Student: Which surface of the target does this antibody Fv cover? The target is a YqcC family protein from Cellvibrionales.

Target: MTDKHIAVANVLIDIEAALRELQLWETQPPPPEALASTQPFALDTLSFTQWLQFLFLPRMQQMVHQQAELPANCQIASLAEEYFRAQAVSGEALIIQLRRIDTLLNG

Starting design: VH: QVQLVQSGAEVKKPGASVKVSCKAFGYTFTSYNIHWVRQAPGQGLEWVGWISPFNGQTKYAQKFQGRVTMTRDTSISTAYMELSRLRSDDTAVYYCARNVKRFLLRWLDVWGQGTMVTVSS VL: DIQMTQSPSSVSASVGDRVTIACRASQDISIYLNWYQQRPGKAPQLLIYAASNLYSGVPSRFSGSGSGTDFTLTINSLQPEDFATYYCQQSYDALYTFGGGTKLEIK

Predicted structure:
Amino acid sequence: MTDKHIAVANVLIDIEAALRELQLWETQPPPPEALASTQPFALDTLSFTQWLQFLFLPRMQQMVHQQAELPANCQIASLAEEYFRAQAVSGEALIIQLRRIDTLLNG
Amino acid sequence: QVQLVQSGAEVKKPGASVKVSCKAFGYTFTSYNIHWVRQAPGQGLEWVGWISPFNGQTKYAQKFQGRVTMTRDTSISTAYMELSRLRSDDTAVYYCARNVKRFLLRWLDVWGQGTMVTVSS
Amino acid sequence: DIQMTQSPSSVSASVGDRVTIACRASQDISIYLNWYQQRPGKAPQLLIYAASNLYSGVPSRFSGSGSGTDFTLTINSLQPEDFATYYCQQSYDALYTFGGGTKLEIK
């Protein structure tokens, strides 16, 4: 496992922890057909935080486990900023971690 | 079938309070915010606020801050809006509506039938 | 609060006409604008979400366009059931606001 893969693995743990702190971690998965969406970000079936929890995190965890080539040109933090503009609570705990993973994947 | 069913019409005197209910059917109640929108006779739509049935968080329009309270009972899939210190210009139809989120997008897709609240002396 | 200004406040038109309704936001709201139709004595119904997307079951004679601050709803070939009041609504932030409405009347 490379240094980059180790660093990404640690940030994925922190992303989950931030989702839990913000009370955005769901205990029930979306229906299988919602998870099977072919649209970018599953934009037809999932909210942003559902996409993070049920598609992004598991895919990244699998890539880290397999030592696969990680994606580049990632800008997830800006999507989170846009999402949290419409929420009652600050998303800063999550946005900080998403900036970390954006930096790692772009570097 | 996704449906929101509201409580019946109310007649109140100035200074009283009213509590309108909105019962959800056909979907997971805790997964979607409930918004409240009112409409005075012959007037446009006025947003009152929303509640998250998941955690009870609320957001209210400035105009209603301090007079409105939104609550929910997840055991019976029901949202409530209570408006206090009623005055004649609170006479309106009060709607509840389900807020759908798709990625960053959001809209009100299913509306209740409305509850007429009349405030008269 | 983000203010939404609709124009005109009312319009008279005939069956078969093309009608355009304008909505302007007091600040840039990107594409976070929805359109609703309200027939007399009925609850509002969603027509268009995210500025230009037709909601399920809405006839193709309805279309929406715009981004930023200026948005339009267009009805091509007006039908008798289209005589109603139309509202725009911003979902850019947590404090939703509606436009004042445009009443479409038969000429």

Tutor: It covers a patch of helices and loops that mixes hydrophobic and polar side chains. All structures and outcomes here are computed, with no experimental confirmation. Binder residues carry HC or LC, for heavy or light chain, and numbering runs sequentially along each chain.

Student: HC W50 rests on target A88, and HC K101 hydrogen-bonds to target Q87. With HC W50Y and HC K101Q, does the binder hold on any differently?

Tutor: Not really; predicted binding is about the same, so the start remains the parent. The tyrosine hydrogen-bonds to target A88's backbone and the glutamine meets target S47 and Y83, while LC Y32 stops packing against target E82. Gains and losses may cancel.

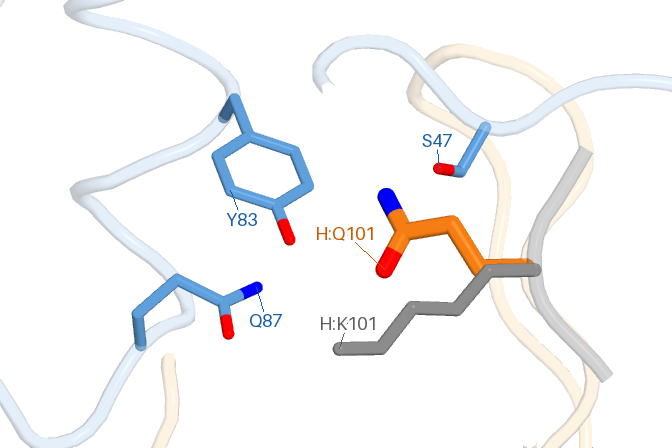
HC K101Q with target S47, Y83 and Q87, showing the old side chain gray, the new orange and the target blue. Each close-up shows one of several predicted models, with close polar atoms joined by dashes; the description keeps to bonds found in a majority of the models.

Student: Verdict on HC K101Q paired with HC N55G, where the asparagine grazes target Q23?

Tutor: Predicted to be beneficial, so this becomes the parent. The glutamine again meets target S47 and Y83, and the glycine stays at the fringe of target Q23. Glycine may ease the loop's turn, but neither mutation is tested alone.

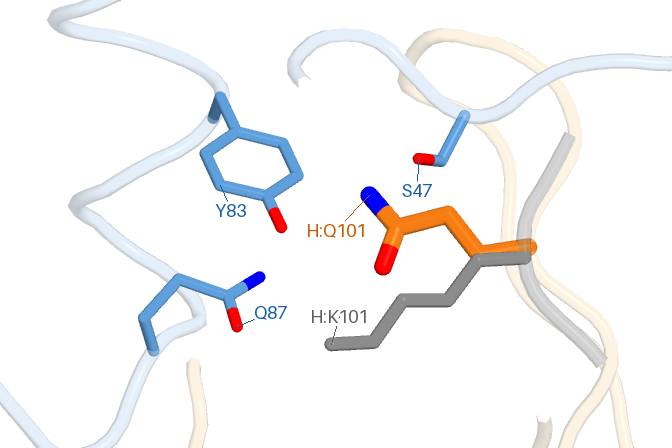
HC K101Q with target S47, Y83 and Q87.

Student: HC F103 nestles among target F41, L43, F48, W51 and L79, and HC L104 against target F48, L79, E82 and Y83. Before I order HC F103M and HC L104R, plus HC Q101F at the new glutamine, do they hurt?

Tutor: Yes, predicted binding suffers greatly, and the parent stays. No reliable binding arrangement emerges; losing a ring and adding charge probably suit this hydrophobic patch poorly.

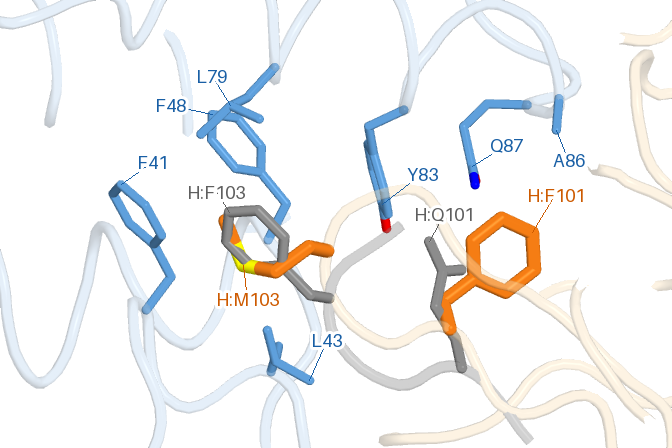
HC F103M and HC Q101F with target F41, F48, Y83 and neighbors.

Student: Do HC Y32H, HC N33D and HC Q57R together improve or spoil binding? The first two positions lack steady contact; the glutamine brushes target L22, Q23, A88 and V89.

Tutor: They improve predicted binding, and all are carried forward. The arginine lies against target V89, which may help, though the other two could act indirectly despite still lacking steady contact.

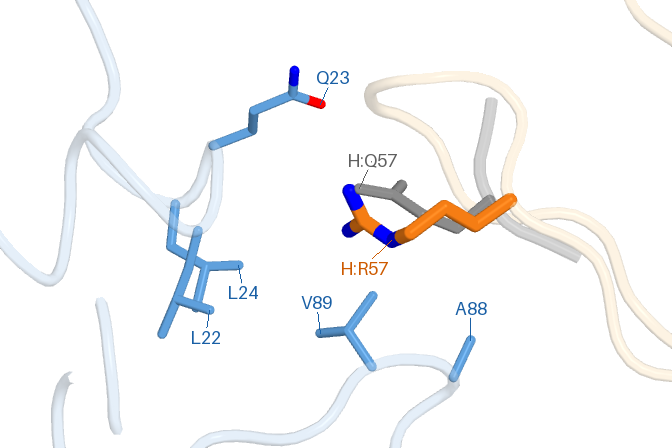
HC Q57R with target L22, Q23, L24, A88 and V89.

Student: LC Y32 hydrogen-bonds to target E82, while LC Y92 lies against target R85 and bonds to it through the backbone. Could LC Y32Q with LC Y92E boost binding?

Tutor: No, computed binding falls sharply, so neither is kept. The binder's placement becomes uncertain; the rings may provide support that flexible polar side chains cannot.

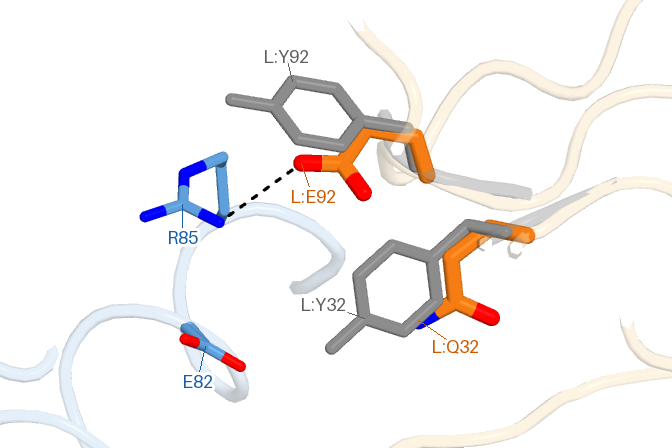
LC Y92E and LC Y32Q with target E82 and R85.

Student: HC R57 touches target V89. If we combine HC R57I with HC F103M and HC L104R at the hydrophobic patch, does the hold change?

Tutor: Yes, the predicted hold is far weaker, and the parent stands. Again there is no trustworthy structure, which casts suspicion on the two mutations shared with round three.

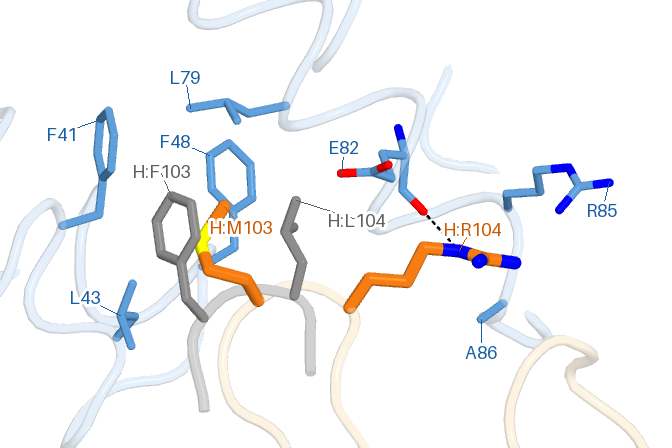
HC F103M and HC L104R with target F41, F48, E82 and neighbors.

Student: Verdict on HC L104V with LC A94H? The leucine currently contacts target F48, E82 and Y83, and the alanine target A86.

Tutor: Strongly detrimental in the prediction; both are dropped. The histidine keeps target A86 and adds a backbone hydrogen bond with target R85, but the valine misses target F48, suggesting it is too short. HC Q101 also loses target S47, and HC R106 nears the like-charged target R85.

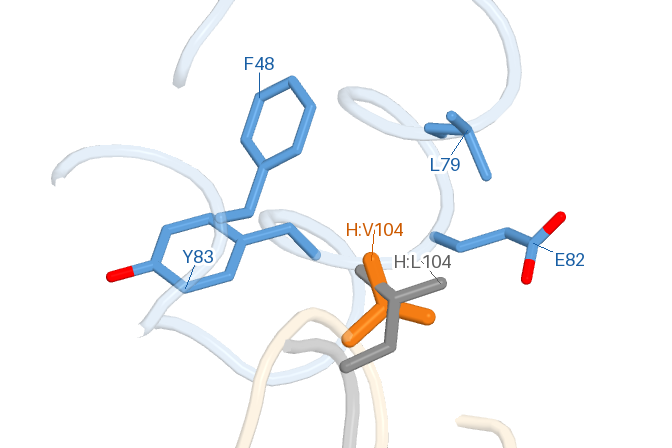
HC L104V with target F48, L79, E82 and Y83.

Student: Before I order HC L104F with LC Y32L, replacing that leucine and the tyrosine bonded to target E82, would binding suffer?

Tutor: Yes, predicted binding suffers badly, so the parent stays. With no dependable structure, crowding and a lost hydrogen bond are only possible explanations.

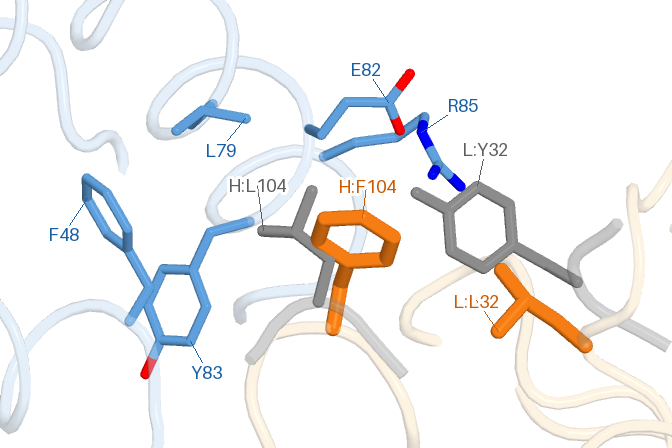
HC L104F and LC Y32L with target F48, L79, E82, Y83 and R85.

Student: HC I34 has no steady contact, and HC W50 now touches target Q87 and A88. Do HC I34M and HC W50F improve or spoil things?

Tutor: They improve modelled binding, giving a new parent. The phenylalanine keeps only target A88, while HC L104 regains target L79, although HC R106 sits near target R85. Either mutation might let the neighboring loop settle better.

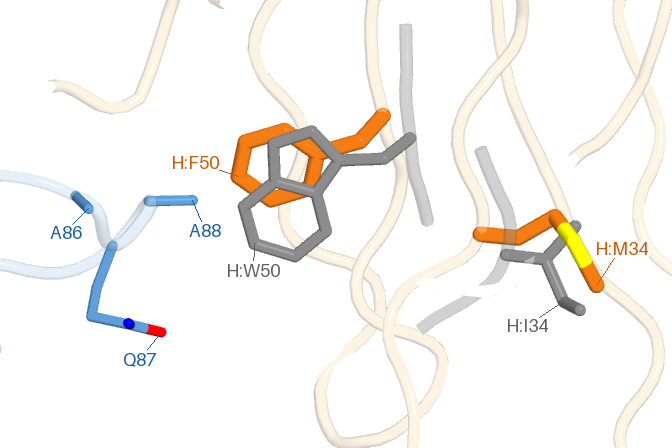
HC W50F and HC I34M with target A86, Q87 and A88.

Student: Could HC F103M, in the hydrophobic patch, and LC Y92T, against target R85, strengthen binding?

Tutor: No, expected binding is much weaker, and neither is retained. The complex cannot be placed reliably; removing either ring could be responsible.

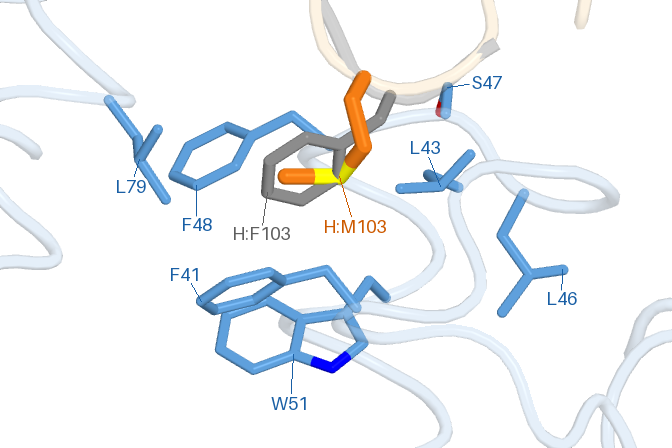
HC F103M with target F41, L43, F48, W51 and neighbors.

Student: Does HC L104F alone change the hold? The leucine touches target F48, L79, E82 and Y83.

Tutor: Yes, the binder is predicted to lose much of its hold, so leucine stays. No clear arrangement emerges, but alongside the valine and arginine rounds, this suggests that shape matters as well as hydrophobicity.

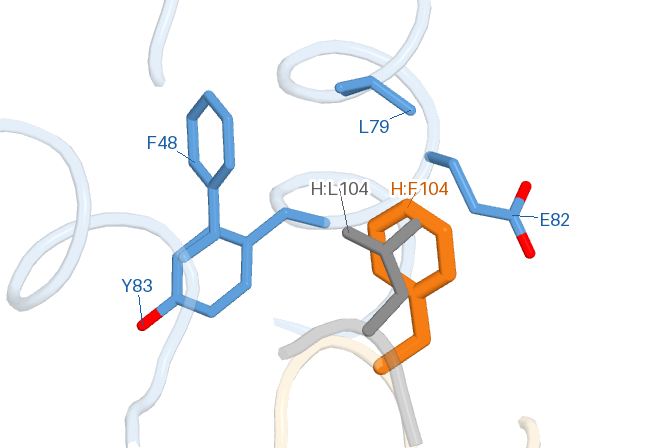
HC L104F with target F48, L79, E82 and Y83.

Student: Verdict on HC F103Y, in the hydrophobic patch, with HC R106F? That arginine touches target A86, near the positive target R85.

Tutor: Computed to be very detrimental, leaving the parent unchanged and the new contacts uncertain. Burying a hydroxyl may be costly, or the arginine may matter despite its charge.

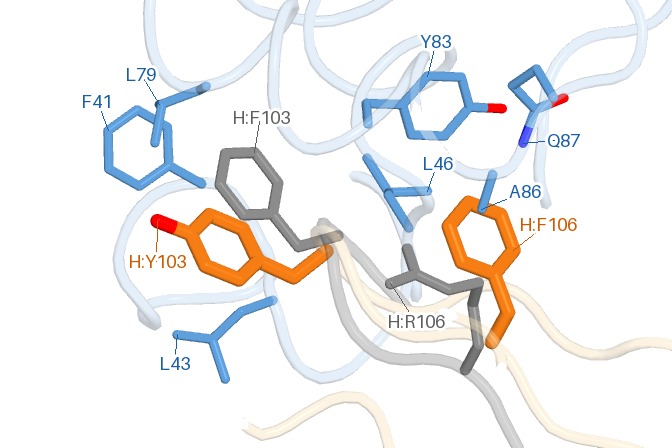
HC F103Y and HC R106F with target F41, L43, A86 and neighbors.

Student: Before ordering HC R106E at that same arginine, with HC K59Y where lysine touches target A88, should I expect harm?

Tutor: Yes, a large predicted loss, so both are discarded. The tyrosine keeps target A88 and the glutamate hydrogen-bonds to target Q87. However, HC F103 loses target W51 and HC L104 loses target L79, so new polar contacts seem not to repay looser hydrophobic packing.

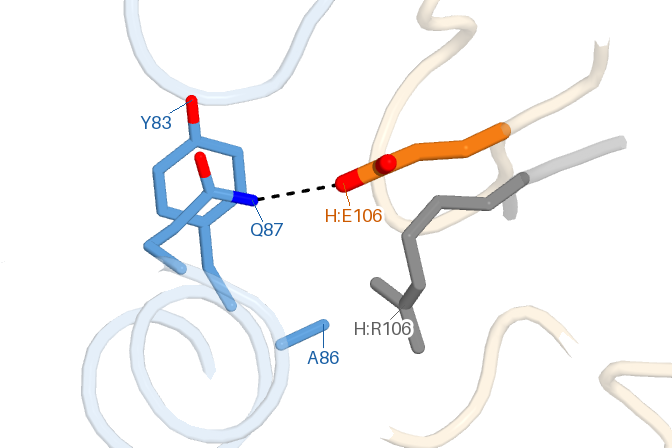
HC R106E with target Y83, A86 and Q87.

Student: Does HC F103M alone improve or spoil binding? Besides its ring contacts, the phenylalanine forms backbone hydrogen bonds with target L46 and F48.

Tutor: It badly spoils predicted binding, so phenylalanine stays. Methionine still touches target F41, L43 and F48, but loses target W51, L79 and the backbone bond to F48. The ring probably fills the pocket and keeps the backbone aligned.

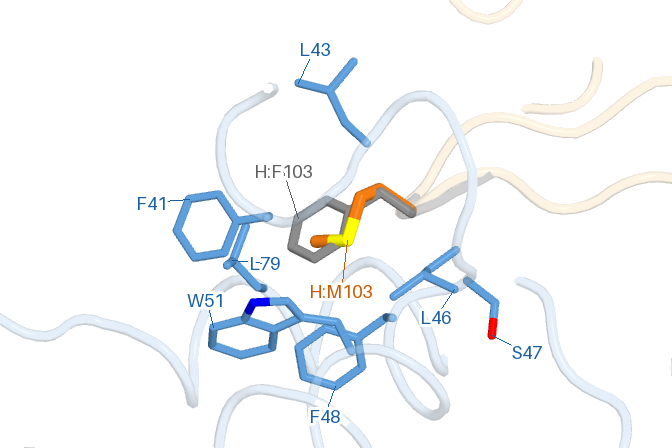
HC F103M with target L46, F48, W51, L79 and neighbors.

Student: HC P53 makes no steady target contact. Could HC P53A boost binding?

Tutor: Yes, predicted binding rises, and this becomes the parent. Alanine makes no steady contact either, and HC F54 loses target Q23, so the contacts don't explain the gain.

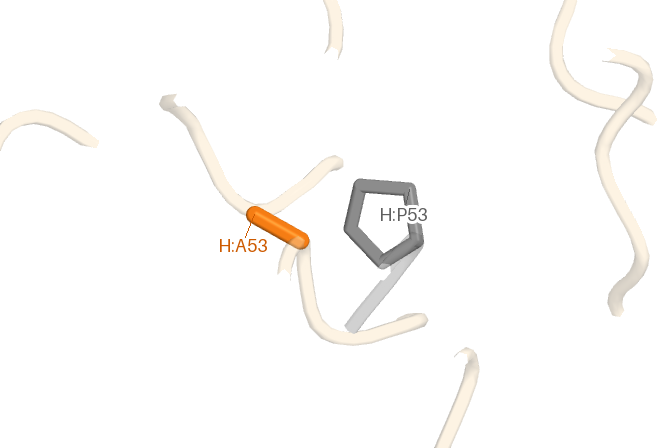
HC P53A, with no target residue close enough to draw.

Student: HC G55 only skims target Q23. Does HC G55Y alter the hold?

Tutor: Yes, the modelled hold weakens, and glycine stays. The tyrosine presses against target Q23 and hydrogen-bonds to its backbone, and HC R57 bonds to that residue too. But HC F54 loses target L24 and E26, so the added bulk may displace a useful neighbor.

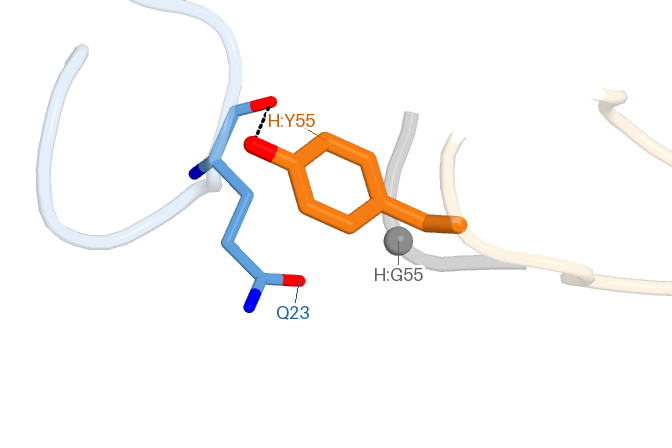
HC G55Y with target Q23.

Student: Which design comes out best?

Tutor: The one carrying HC Y32H, N33D, I34M, W50F, P53A, N55G, Q57R and K101Q, with LC unchanged. Its predicted binding is far better than the start's, and its interface is modelled with confidence.

Final design: VH: QVQLVQSGAEVKKPGASVKVSCKAFGYTFTSHDMHWVRQAPGQGLEWVGFISAFGGRTKYAQKFQGRVTMTRDTSISTAYMELSRLRSDDTAVYYCARNVQRFLLRWLDVWGQGTMVTVSS VL: DIQMTQSPSSVSASVGDRVTIACRASQDISIYLNWYQQRPGKAPQLLIYAASNLYSGVPSRFSGSGSGTDFTLTINSLQPEDFATYYCQQSYDALYTFGGGTKLEIK

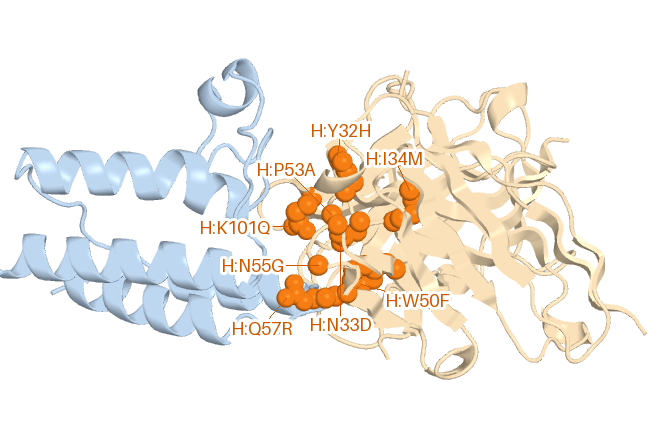
The final complex, target pale blue and binder pale orange, with side chains that differ from the start as orange spheres.

Student: So what does this target want from a binder?

Tutor: The predictions favor a closely fitted hydrophobic loop tip: HC F103 among target F41, L43, F48, W51 and L79, with HC L104 beside it. Single mutations support both choices.

Around that tip, they favor polar HC Q101 reaching target S47, Y83 and Q87, aromatic HC F50 on target A88, and HC R57 lying on target V89 and bonding to target L22's backbone. They also favor keeping HC R106 on target A86, and LC Y32 and LC Y92 against target E82 and R85. These preferences rest on combined mutations, so they are less certain.

Small residues at HC 53 and 55 fare best. Avoid reshaping or charging the hydrophobic tip, and avoid gaining a peripheral hydrogen bond at the cost of existing packing.